Tuning a minibinder against glycine reductase B

The target is glycine reductase B from Lactobacillales, possibly a single domain of it: MKVILLFDQIQAGYGGKERPNTPLGLEKGGIGSYLMFKDVFAAHDLKVLATVYCGPDYFQANKEEVLHKIANLMKKAQPDVLLCGPCFNYDTYAQMAAEVAAYIQDQTPVRTYVACSAENEAVVDRYKDQVKIIQMPKKGGVGLTDALHHIAEILSGPAEADWPHFFH

The starting design is an 80-residue minibinder: MASKKNRKAYKKELKKVEKAFEKYVDKMAKKIRKAGGKDADKLFWEMNEVLLKYSQKIKKLKYLIWGREGPDPELFAMLN

Modelled complex:
Amino acid sequence: MKVILLFDQIQAGYGGKERPNTPLGLEKGGIGSYLMFKDVFAAHDLKVLATVYCGPDYFQANKEEVLHKIANLMKKAQPDVLLCGPCFNYDTYAQMAAEVAAYIQDQTPVRTYVACSAENEAVVDRYKDQVKIIQMPKKGGVGLTDALHHIAEILSGPAEADWPHFFH
Amino acid sequence: MASKKNRKAYKKELKKVEKAFEKYVDKMAKKIRKAGGKDADKLFWEMNEVLLKYSQKIKKLKYLIWGREGPDPELFAMLN
């Protein structure tokens, strides 16, 4: 299965929370935090085609343009899945991930998932009935290894499956 | 932008950093496979922090060498 990732600037390796205006960009394959997933994704025949990344403040300031460009990427690259996240203790990243996932799910045939921690309570409550949100541990918490396996199982599994690992 | 002499030095440093990064990833992958449970979680969190530092250093060197931080122009055109 062909995967595209959406990351913030931190997970893409462009800086920290001090760079929230990092412009929309695209890299071939997996970058940054993707290397945590690499072996797990390979075991499930998940191939990352590209990583799209954006600072959450840049996203909010340029929302229409960013959403349209990501949708154009989906139409041109035709991935099987878009994974937005994983989001931890960065709530504006979680907000961006949920908004992108909702838009892409609505505007394209691409299967979409958000992965984020319960630390993002407002985002989870707002979006859990609109998009499929995979549970992640809190930043630095126990359960990361299991959550990485859950992501791979869900992405490689049936499109309509309901998993206990979603927020409900 | 760097001078011609400085760009040669930065290219040499980039190759060293990329090789060190590959070595680190291989070492950590072996550690994680050997570990289990909570120990694997701690190693994954540690690995992610180190991966991000390497990624930032590589991007900074690429900027100094070629004056770009952003995506491959041909690939970026897919967003239009």

The binder's second helix lies across the target's I10–G15 segment, its helical patch around L35 and M36, and its K139–G143 loop, which leads into a helix at L144. The binder's first helix also reaches target L35, while its third meets the target's G25–K28 strand and the helix bearing L73 and K76. All structures and changes in binding here come from computation, not experiment. Each variant is made from the best design so far, the incumbent, and compared with it.

1. E69W and N80T change two loop residues. Binder E69 forms a salt bridge with target R19 and a backbone hydrogen bond to Y14, and the backbone of binder N80 bonds to target K76. The short version for the pair: likely no change in predicted binding. The tryptophan only grazes target Y53, and the threonine hydrogen-bonds to target K76. The salt bridge seems dispensable, unless the mutations offset each other. The starting design remains the incumbent.

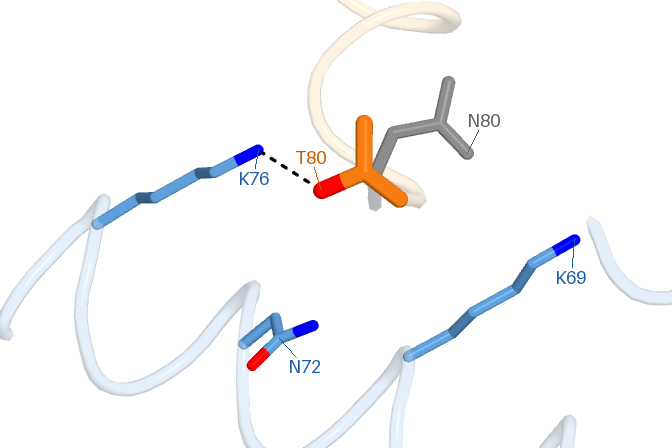
N80T beside target K69, N72 and K76, with the old side chain gray, the new one orange and target residues blue. Throughout, dashed lines are the polar contacts of just the one model drawn; the text follows the consensus of the predictions, so the two can differ.

2. D41E lengthens a second-helix acid that rests against target V142–L144 and hydrogen-bonds to the G143–T145 backbone and the T145 side chain. Under D41E, predicted affinity moves downward, and the mutation is dropped. Glutamate keeps those hydrogen bonds but loses the packing against target V142 and L144, and binder K38 and L52 also lose contacts. An acid suits the exposed backbone amides at the start of a helix, but the extra methylene probably spoils the close fit.

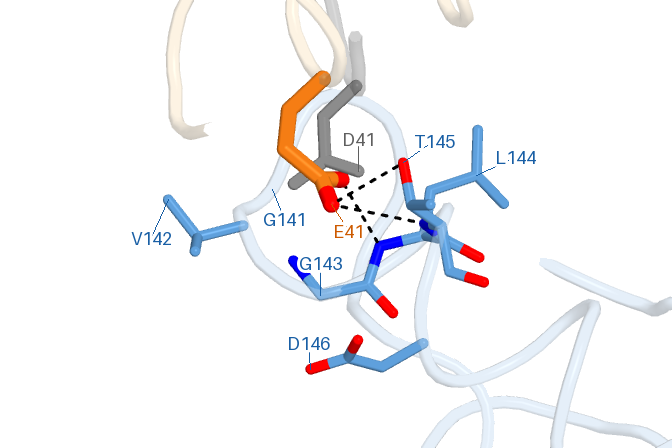
D41E beside the target stretch from G141 to D146.

3. E49I removes a second-helix charge that pairs with target K139. It leaves the design an equally good binder in the prediction, so the incumbent stands. Isoleucine finds no lasting partner. The salt bridge probably adds little, as is common where water competes for the charges.

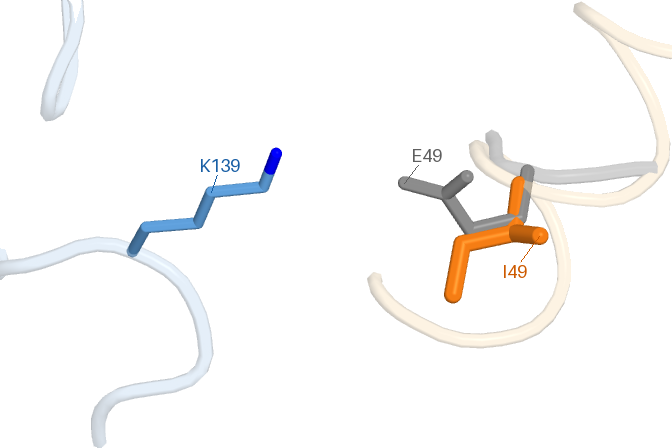
E49I with target K139.

4. K59H replaces a second-helix lysine that hydrogen-bonds to the backbone of target A12 and lies against G13 and Y14. Under K59H, the interface is expected to become stronger, and this variant becomes the incumbent. Histidine keeps the same partners. Elsewhere, binder L79 trades target K69 for G25, and binder A77 loses its bond to target K76. These contacts do not explain the gain, though a less flexible side chain may cost less to hold in place.

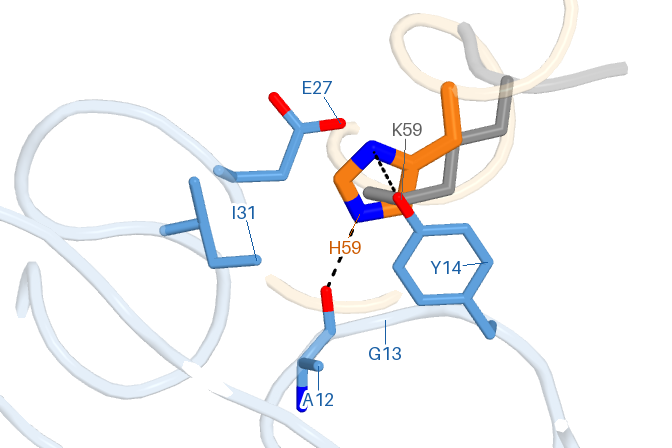
K59H with target A12, G13 and Y14.

5. L51Y puts a large aromatic residue in the second helix, where leucine touches target L35. The short version for L51Y: much worse predicted binding, so leucine stays. Tyrosine leaves target L35, lies against Q11, G32 and S33, and hydrogen-bonds to S33 and the I10 backbone. The ring is probably too bulky here, and its new bonds may not repay the cost of burying a hydroxyl.

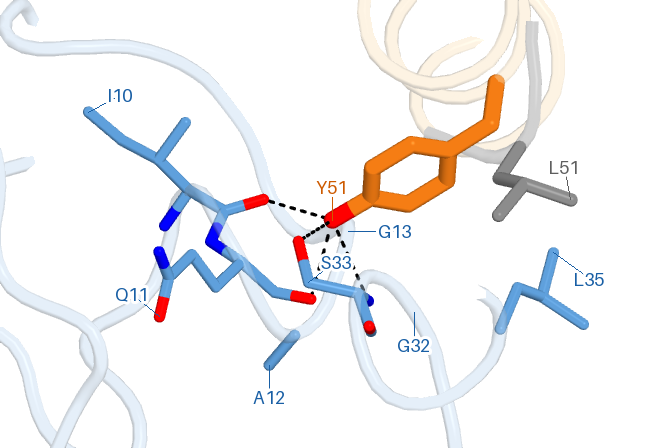
L51Y among target I10, Q11, G32, S33 and L35.

6. Q56F replaces a second-helix glutamine that touches target G13 and shares a backbone hydrogen bond with it. Under Q56F, computed affinity moves upward, and the mutation joins K59H in the incumbent. Phenylalanine retains both interactions and extends over target Y14 and G15. A nonpolar side chain plausibly suits this loop, whose glycines leave room for close approach.

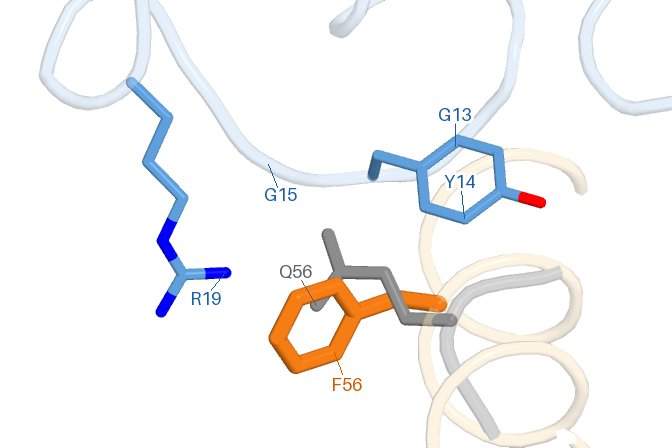
Q56F with target G13, Y14, G15 and R19.

7. F21Q and F44A remove two aromatic rings. Binder F21, in the first helix, touches target L35, while binder F44, in the second, meets target M36, L144, T145 and L148. The pair leaves the design a stronger predicted binder, and both mutations are carried forward. Glutamine still reaches target L35, and alanine keeps target M36 and L144. Binder V25, M47 and L51 gain contacts with target L35, M36 and G32, respectively. Less bulk may let the helices settle closer, but neither mutation can be credited alone.

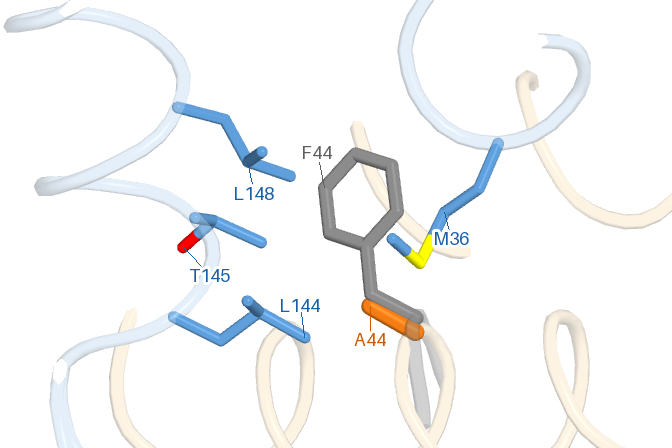
F44A with target M36, L144, T145 and L148.

8. L79F enlarges a third-helix leucine nestled against target L24, G25, L26 and L73. Under L79F, the modelled interface becomes neither stronger nor weaker, and the incumbent holds. Phenylalanine keeps those neighbors, adds target K69 and bonds through its backbone to target N72. Leucine apparently covers this hydrophobic patch well enough already.

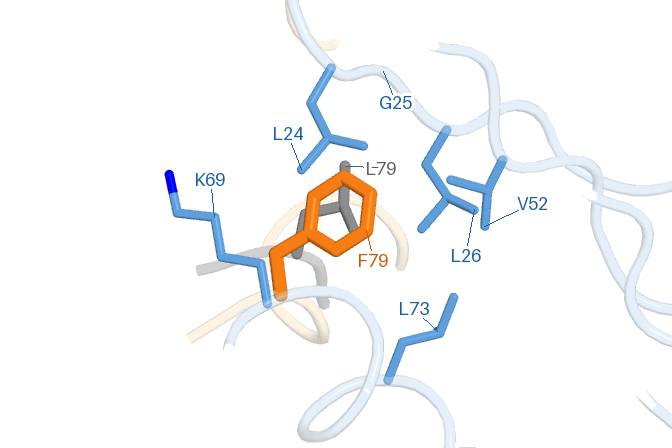
L79F with target L24, G25, L26, K69 and L73.

9. E49K reverses the binder charge that pairs with target K139. The short version for E49K: predicted binding likely stays put, as does the incumbent. Lysine makes no persistent contact and can presumably swing away from the like charge. Together with E49I, this suggests that the salt bridge is optional.

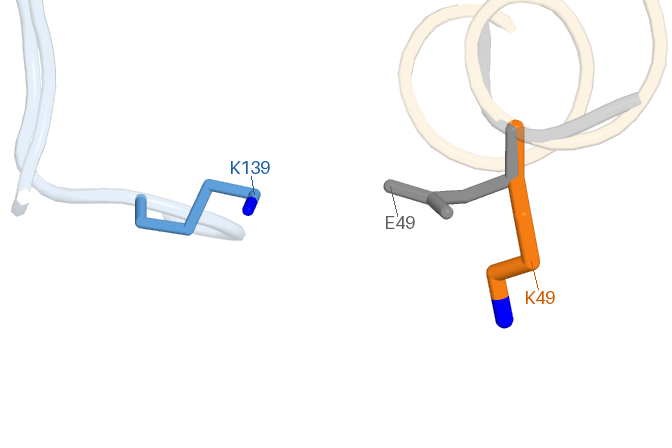
E49K with target K139.

10. R33Y and K38M remove two positive charges. Binder R33, in the first helix, forms a salt bridge with target D39, and binder K38, in the second, leans on target V142. The pair leaves an equally good binder by computation and is not kept. Tyrosine has no stable partner, while methionine still meets target V142. Its nonpolar chain probably substitutes for lysine's hydrocarbon stem.

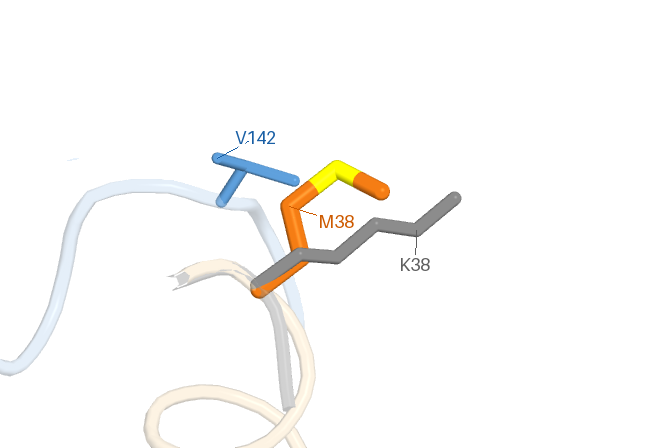
Binder mutation K38M with target V142.

11. L52Q and L79I replace two leucines. Binder L52, in the second helix, touches target Q11 and G32, and binder L79 sits against target L24–L26 and L73. Under these mutations, predicted affinity does not move appreciably, and neither is retained. Glutamine meets target I10 and Q11 and hydrogen-bonds to S33, perhaps compensating for its greater polarity. Isoleucine preserves the old contacts and adds target K69.

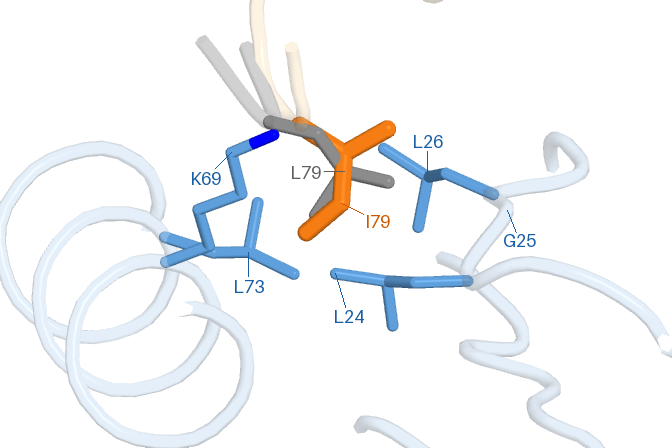
L79I with target L24, G25, L26, K69 and L73.

12. F56V shrinks the residue that now lies against target Y14, G15 and R19 and shares a backbone bond with G13. Under F56V, the interface is predicted to become neither stronger nor weaker, so phenylalanine stays. Valine keeps the backbone bond but touches only target G13. The earlier gain over glutamine may therefore owe more to nonpolar character than to the ring's reach.

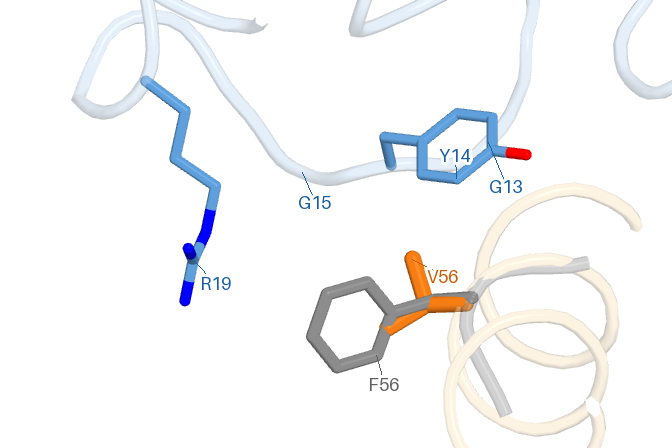
F56V with target G13, Y14, G15 and R19.

13. A40Q lengthens a second-helix residue that only brushes target T145. The short version for A40Q: no expected change in binding, and no new incumbent. Glutamine also just skims target T145, suggesting a position at the rim of the interface with room to spare.

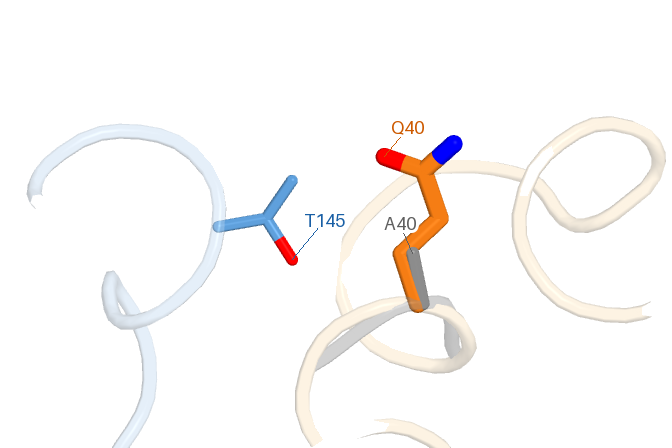
A40Q with target T145.

14. F56M puts a flexible nonpolar chain in place of the ring that meets target Y14, G15 and R19. Under F56M, computed affinity holds about level, and the incumbent is unchanged. Methionine retains only the backbone bond to target G13. As with valine, the ring's particular contacts appear unnecessary.

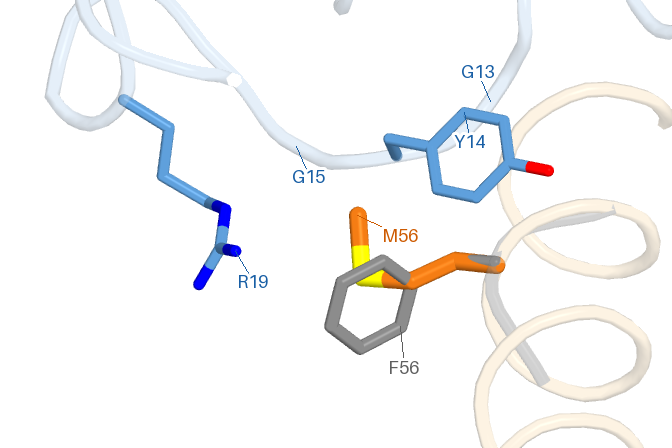
F56M with target G13, Y14, G15 and R19.

15. F76Y adds a hydroxyl to a third-helix ring that has no consistent target contact in the incumbent. It leaves an equally good predicted binder and is not adopted. Tyrosine does not engage the target either, which probably explains the indifference.

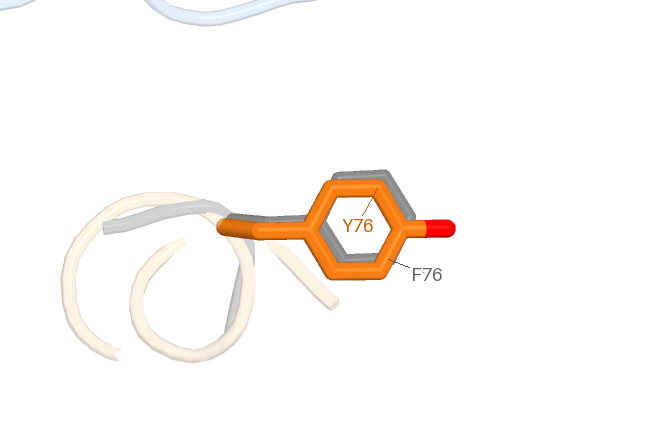
F76Y, with no target residue near enough to be drawn.

16. L51V shortens the leucine that now touches target G32, L35 and M36. Under L51V, the modelled interface stays about as strong, and the incumbent remains. Valine reaches only target L35. Read alongside L51Y, this suggests that the position tolerates a smaller aliphatic residue far more readily than a large, polar aromatic one.

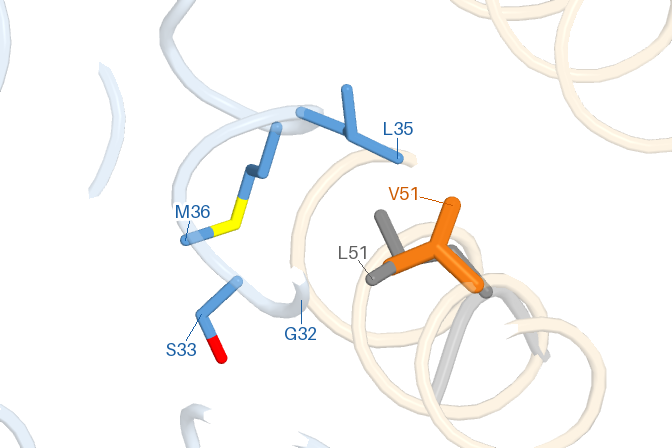
L51V with target G32, S33, L35 and M36.

The best design overall comes from variant 7, carries F21Q, F44A, Q56F and K59H, and has a confidently modelled interface. It is predicted to bind far better than the start: MASKKNRKAYKKELKKVEKAQEKYVDKMAKKIRKAGGKDADKLAWEMNEVLLKYSFKIHKLKYLIWGREGPDPELFAMLN

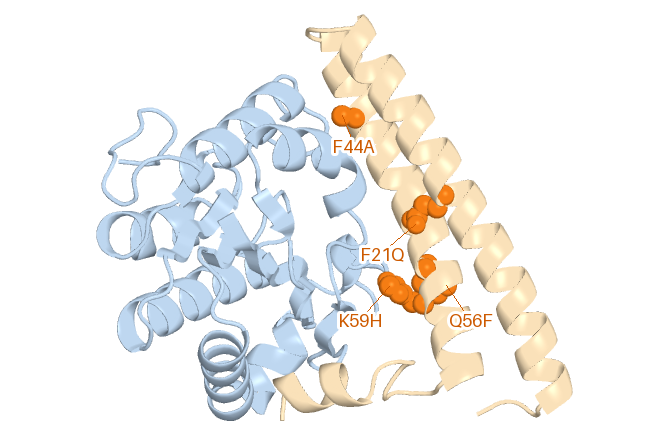
The final complex, with the target pale blue, the binder pale orange and side chains that differ from the start as orange spheres.

Against this target, the predictions favor a closely fitting second helix. They prefer aspartate to glutamate at binder position 41, facing the target's G143–T145 backbone, and a modest aliphatic residue at 51, facing target L35. Along target A12–G15, they favor histidine over lysine at binder position 59 and a nonpolar residue at 56, where phenylalanine, valine and methionine fare alike. They also favor binder Q21 and A44, taken together, over two phenylalanines.

Binder W45, against target F88 and the K139 loop, and binder N48, bonded to target S33, also sit in the modelled interface, as do binder L75 and M78. None is varied, so their requirements remain untested. Binder position 79 accepts each hydrophobic residue tried, and the salt bridges from 33, 49 and 69 seem to matter little. The predictions argue against a longer acid at 41, against tyrosine at 51, and against assuming that added contacts mean tighter binding.